Engineer: The target is a bacterial DUF5069 domain-containing protein.

Target sequence: MSMKNKGKDLTKEAPRSPHEKIGGFVIIARAIDKCRAELWGKAGEYRFDCPLDNYLFSFKGLKGADVKKFVETGASDGEIVEWVKKNGMPKTEAEIAEWSKTIAVNNYSSEPDSKSWLEGENRRLGLQKDGTLFDMLDADDATCFKGGSNVCL

Starting minibinder: QPSEDELFAFLASLYAKLAKKNKKNPKKLKRLERFQRLVFRAFFKYGGATPEELAAALEEAAE

Predicted starting complex, target first:
Amino acid sequence: MSMKNKGKDLTKEAPRSPHEKIGGFVIIARAIDKCRAELWGKAGEYRFDCPLDNYLFSFKGLKGADVKKFVETGASDGEIVEWVKKNGMPKTEAEIAEWSKTIAVNNYSSEPDSKSWLEGENRRLGLQKDGTLFDMLDADDATCFKGGSNVCL
Amino acid sequence: QPSEDELFAFLASLYAKLAKKNKKNPKKLKRLERFQRLVFRAFFKYGGATPEELAAALEEAAE
Repeated sequence: MSMKNKGKDLTKEAPRSPHEKIGGFVIIARAIDKCRAELWGKAGEYRFDCPLDNYLFSFKGLKGADVKKFVETGASDGEIVEWVKKNGMPKTEAEIAEWSKTIAVNNYSSEPDSKSWLEGENRRLGLQKDGTLFDMLDADDATCFKGGSNVCL
Repeated sequence: QPSEDELFAFLASLYAKLAKKNKKNPKKLKRLERFQRLVFRAFFKYGGATPEELAAALEEAAE
């Protein structure tokens, strides 16, 4: 570990919330935490380039492998965000904001089977029935690290 | 190519179909619910499995 931009030890604490924005992008702070943890050997069960991360990568026309290569240089959060903005499919600040808003409020209201699946997870976690995917992920992460015991079943 | 939403909807629809098919088998329903959670976490948190592998895991849980 020689980077000035160390990642979290994800065997001990959750990555940042998918709600957290950098440069207007949701998801990216979480993805950076997972990426750094993989490079550091401390990702635990978390994996960079999962389908959640690929909501972002598909929006920008990027490959997770190329993002990881840039993170490996020791780039800061800001530098990674600027790289993401500069590469792939161009997006305006307004398009980024609209994408972030749309995905952050997603509870699959228009797709019944996806909605039913999320409602089941919300019920298990004690959340509102119509709660969002991002809120469910935050709650699920909290259960994984409660009291230092990391049982994610 | 299908979007991430379309892939998730496919997995959710497969789960709904398998649960309906096994609605009179409480042990299989309980196993399906456990695997649904694991598949959900793999899709949104952990990665490392393709949509095809996740679908196969759901079908295996129903056997």

Analyst: Every structure and outcome here is a computed prediction, not a laboratory measurement.

Engineer: Rate the first trial, binder leucine 58 to methionine: does it help, hurt, or stay neutral?

Analyst: It is predicted to hurt. Position 58, in the binder's third helix, makes no lasting target contact with either side chain, so the contacts don't explain the loss.

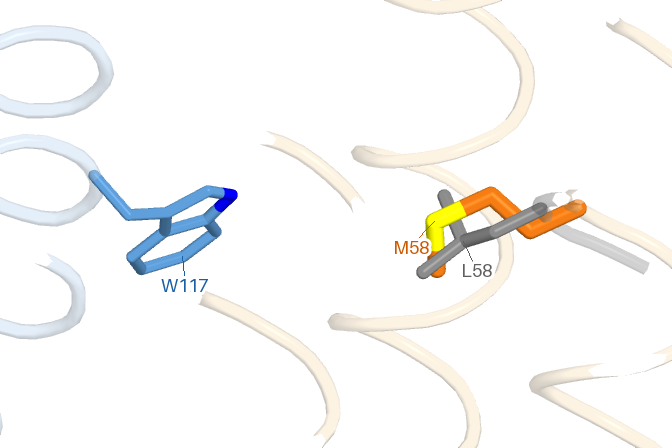
Leucine 58 to methionine, with the old side chain gray, the new one orange and target Trp117 blue. In every panel, a dashed line is a polar contact in that particular model; the discussion ignores those that don't recur across predictions.

Engineer: Explain what aspartate 5 to tyrosine does to binding.

Analyst: It greatly impairs predicted binding. In the binder's first helix, Asp5 touches and hydrogen-bonds to target Tyr55. Tyrosine instead meets target Tyr108 and hydrogen-bonds to Glu111 and Ser114, while binder Glu4 leaves target Asn54, Tyr55 and Ser58. The new contacts apparently cannot replace that patch.

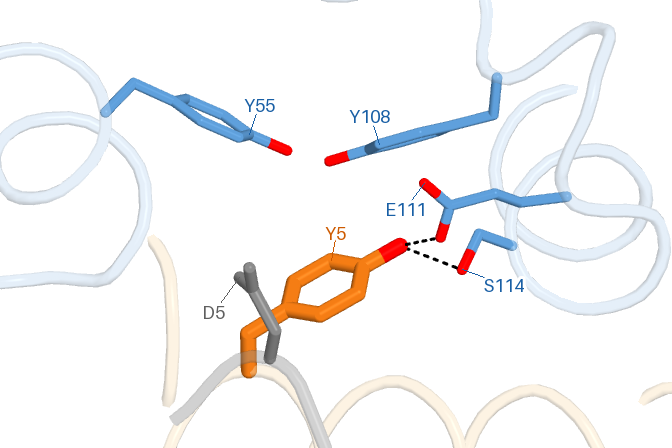
Aspartate 5 to tyrosine, with the old binder overlaid on the new pose and target Tyr55, Tyr108, Glu111 and Ser114.

Engineer: Is the variant with alanine 9 to lysine and alanine 12 to valine worth pursuing?

Analyst: No, it is expected to bind worse. In the first helix, binder position 9 loses target Glu111, and position 12 keeps target Asp113 and Trp117 but loses Ser114. The binder shifts, perhaps to accommodate the bulk, though neither mutation can be blamed separately.

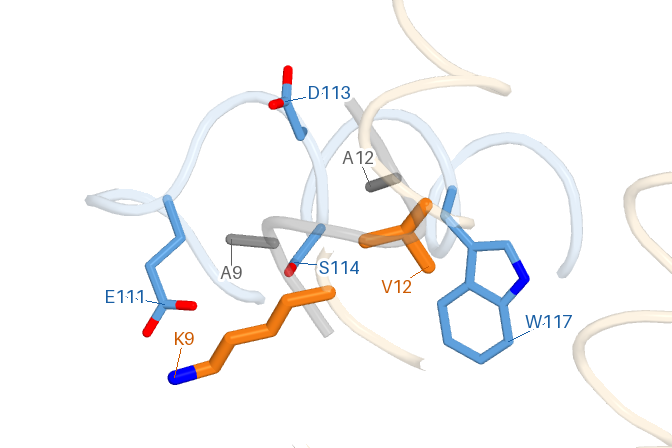
Alanine 9 to lysine and alanine 12 to valine, with target Glu111, Asp113, Ser114 and Trp117.

Engineer: Tell me whether binder tyrosine 46 to glycine affects binding.

Analyst: It doesn't appear to in the predictions, so the starting design remains the current lead. This second-helix position loses its packing against target Glu45 and Tyr46, but keeps a backbone hydrogen bond to target Arg47. A new salt bridge between binder Arg37 and target Glu121 may help compensate.

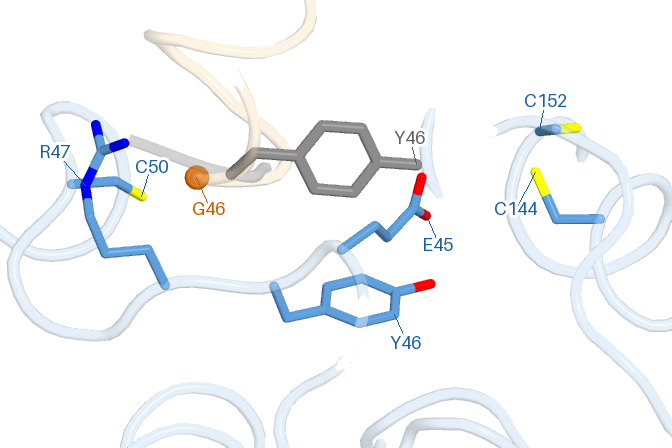
Binder tyrosine 46 to glycine, with target Glu45, Tyr46 and Arg47.

Engineer: How do you rate arginine 41 to tyrosine together with leucine 58 to methionine?

Analyst: The pair hurts predicted binding badly. Binder Arg41, in the second helix, forms a salt bridge with target Asp140 and touches Cys152 and Leu153; the variant has no reliable placement. Methionine 58 alone does less harm, suggesting that replacing the arginine adds to the damage.

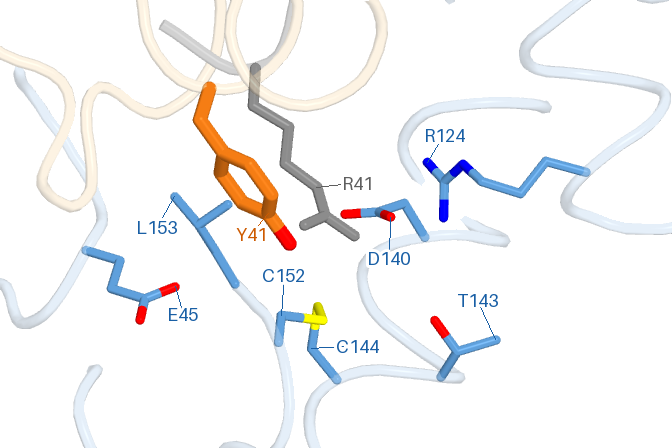
Arginine 41 to tyrosine, with target Arg124, Asp140, Cys152 and Leu153.

Engineer: What does phenylalanine 43 to leucine do to binding?

Analyst: It severely impairs modelled binding. The binder's second helix rests Phe43 against target Pro51, and with leucine the docking becomes uncertain. Aromatic rings often pack well against proline, but there are no dependable new contacts to show what goes wrong in this sequence.

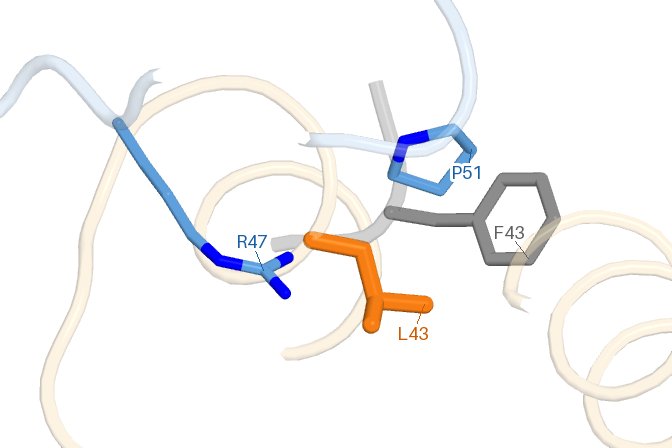
Phenylalanine 43 to leucine, with target Arg47 and Pro51.

Engineer: Is tyrosine 15 to arginine plus phenylalanine 40 to leucine worth pursuing?

Analyst: No, predicted binding is worse. Both binder positions, in the first and second helices respectively, still touch target Trp117. Arginine adds hydrogen bonding to target Ser116, while leucine keeps target Met136 and reaches Asp140. Losing aromatic packing around the tryptophan may cost more than these additions return, and binder Glu4 also loses its contacts.

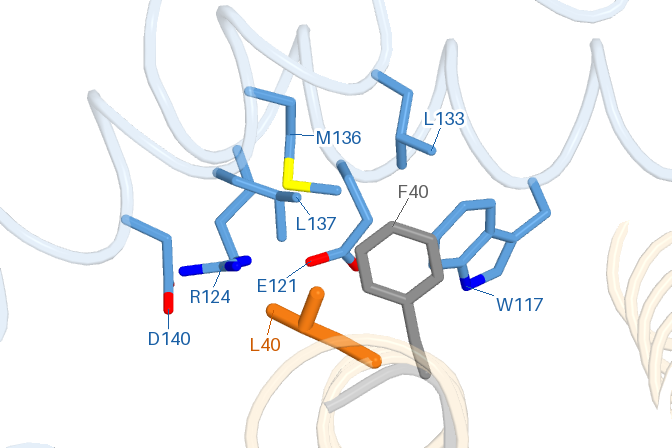
Phenylalanine 40 to leucine, with target Trp117, Met136 and Asp140.

Engineer: Tell me whether phenylalanine 8 to tryptophan affects binding.

Analyst: It seems to: computed binding weakens sharply. Binder Phe8, in the first helix, nestles against target Tyr108, Ser114 and Trp117. With tryptophan, no convincing arrangement emerges, possibly because the larger ring does not fit.

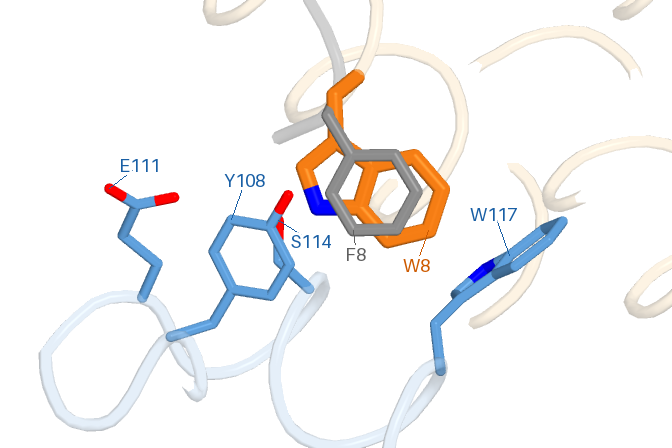
Phenylalanine 8 to tryptophan, with target Tyr108, Ser114 and Trp117.

Engineer: Rate alanine 9 to serine: helpful, harmful, or neutral?

Analyst: Very harmful, by prediction. Binder Ala9 touches target Glu111, whereas the serine variant cannot be placed with confidence. Serine is more polar and less favorable in a helix, which may matter, but so small a contact hardly explains so large a loss.

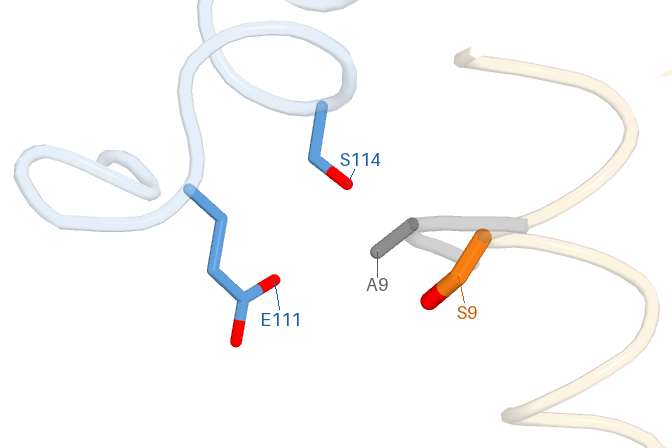
Alanine 9 to serine, with target Glu111 and Ser114.

Engineer: Explain the effect of alanine 12 to tryptophan with lysine 45 to valine.

Analyst: Together they greatly impair predicted binding and leave the binder's position unresolved. Binder Ala12 lies against target Asp113, Ser114 and Trp117, where tryptophan may be crowded. Binder Lys45, in the second helix, makes salt bridges to target Asp140 and Asp141, which valine cannot form. Either mutation could be responsible.

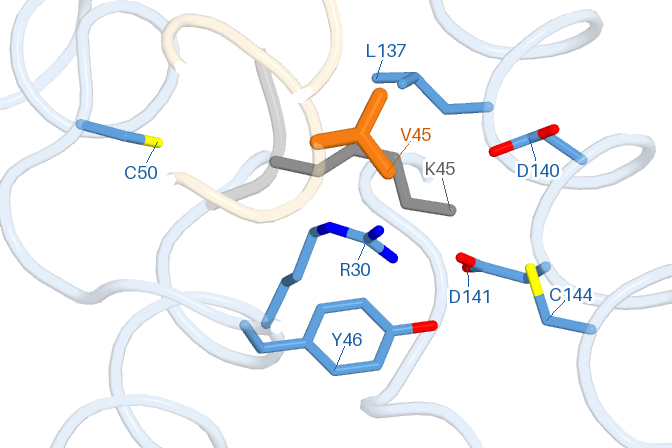
Lysine 45 to valine, with target Tyr46, Leu137, Asp140 and Asp141.

Engineer: Is the glutamine 36 to tryptophan variant worth pursuing?

Analyst: No, it is predicted to bind worse. Both side chains reach target Trp117 from the second helix, and binder Ser13 stops packing against target Asp113. The bulky ring finds no additional partner and may disturb the fit nearby.

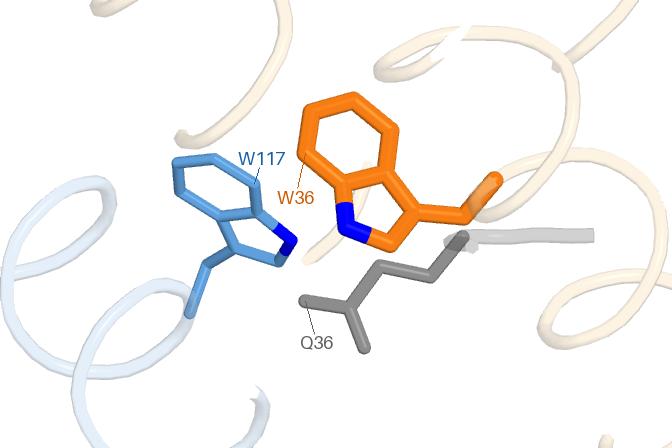
Glutamine 36 to tryptophan, with target Trp117.

Engineer: Tell me whether glutamine 36 to methionine with phenylalanine 43 to leucine affects binding.

Analyst: It seems to: predicted binding improves greatly, and this becomes the current lead. Binder Met36 keeps the contact with target Trp117, while binder Leu43 keeps target Pro51 and adds a backbone hydrogen bond to Leu52. Elsewhere, binder Arg37 gains a salt bridge to target Glu121, and binder Lys45 is no longer near the positive charge of target Arg30.

Leucine 43 alone does badly, so methionine makes the difference in that background, perhaps because a flexible, nonpolar chain suits the target's tryptophan. Whether methionine helps without the leucine is unknown.

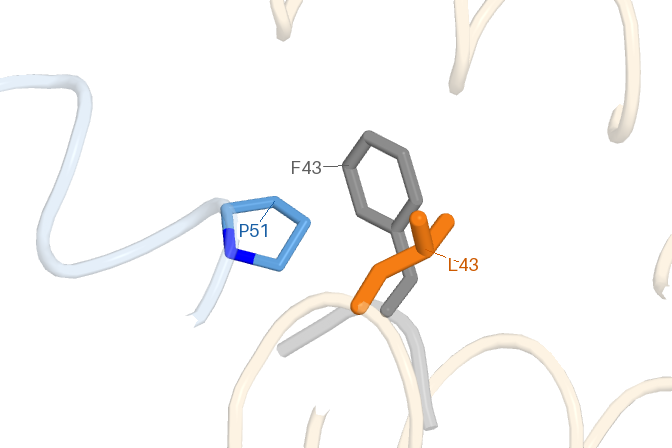
Phenylalanine 43 to leucine, with target Pro51.

Engineer: On that lead, rate arginine 37 to glycine.

Analyst: It hurts predicted binding severely, leaving no trustworthy docking. Binder Arg37 pairs with target Glu121 and lies against Arg124 despite their shared positive charge. Glycine removes that side chain and may also loosen the second helix.

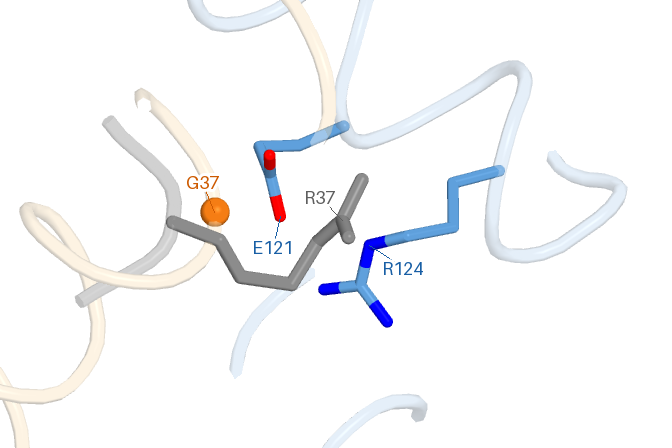
Arginine 37 to glycine, with target Glu121 and Arg124.

Engineer: What does tyrosine 15 to glutamate do to binding?

Analyst: It greatly impairs computed binding, and the complex becomes ill-defined. Binder Tyr15 only grazes target Trp117 in the current lead, so that contact explains little. A negative charge might be unwelcome near a target surface that includes Asp113.

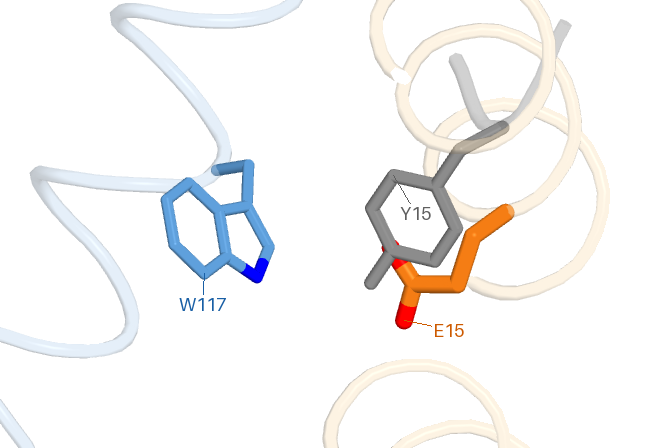
Tyrosine 15 to glutamate, with target Trp117.

Engineer: Is glutamate 4 to proline worth pursuing?

Analyst: Yes, it is predicted to bind better and becomes the current lead. Both residues touch target Pro51, Asn54 and Tyr55, while binder Phe40 trades target Asp140 for the nonpolar Leu133. Proline is often tolerated at the start of a helix, as here, and its rigid, uncharged ring may steady the existing packing.

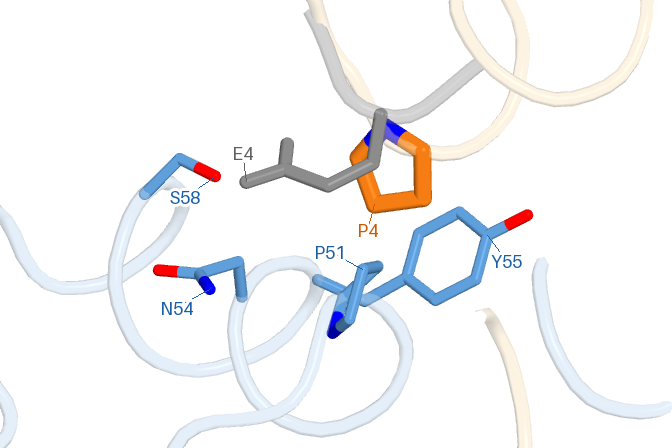
Glutamate 4 to proline, with target Pro51, Asn54, Tyr55 and Ser58.

Engineer: Tell me whether phenylalanine 44 to isoleucine with lysine 45 to arginine affects binding.

Analyst: It seems to: modelled binding weakens greatly. In the second helix, binder Ile44 keeps target Leu133 and Leu137 but loses Leu52. Binder Arg45 retains the salt bridges to target Asp140 and Asp141 and adds hydrogen bonds, but approaches target Arg30. Poorer packing or charge repulsion could explain the loss; this trial does not separate them.

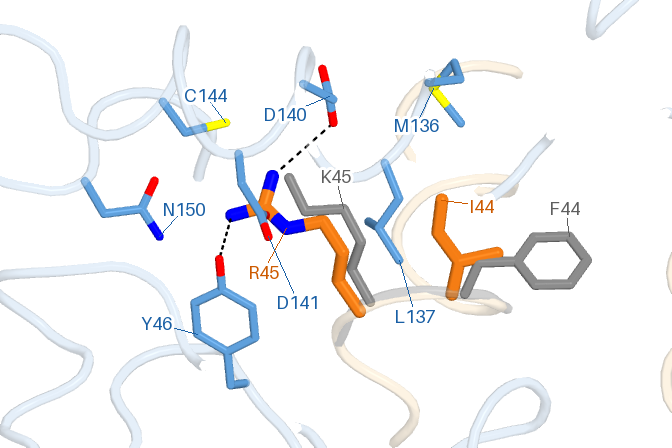
Phenylalanine 44 to isoleucine and lysine 45 to arginine, with target Tyr46, Leu137, Asp140 and Asp141.

Engineer: Which design is best overall?

Analyst: The one carrying glutamate 4 to proline, glutamine 36 to methionine and phenylalanine 43 to leucine. It is predicted to bind far better than the start, with a confidently modelled interface.

Final sequence: QPSPDELFAFLASLYAKLAKKNKKNPKKLKRLERFMRLVFRALFKYGGATPEELAAALEEAAE

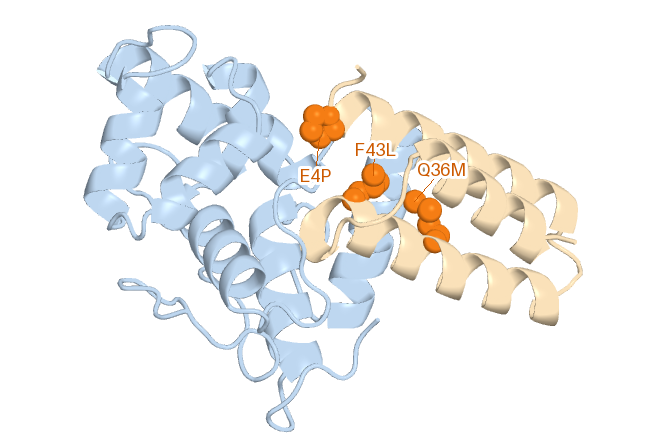
The final complex, with the target pale blue, the binder pale orange and the mutated side chains as orange spheres.

Engineer: What does this target want from a binder?

Analyst: The predictions favor aromatic and nonpolar packing around target Trp117, supplied by binder Phe8, Tyr15, Met36 and Phe40. Binder Pro4 and Asp5 cover the patch around target Tyr55, and binder Phe44 spans target Leu52, Leu133 and Leu137. Binder Leu43 is favored together with Met36, but not alone.

They also favor positive side chains facing the target's acids: binder Arg37 toward Glu121, Arg41 toward Asp140, and Lys45 toward Asp140 and Asp141. Binder positions 9 and 12 appear best left as alanine and 58 as leucine, while 46 tolerates losing its ring.

The predictions argue against tryptophan at binder positions 8 or 36, tyrosine at 5, glutamate at 15, and removing the side chains that form those salt bridges.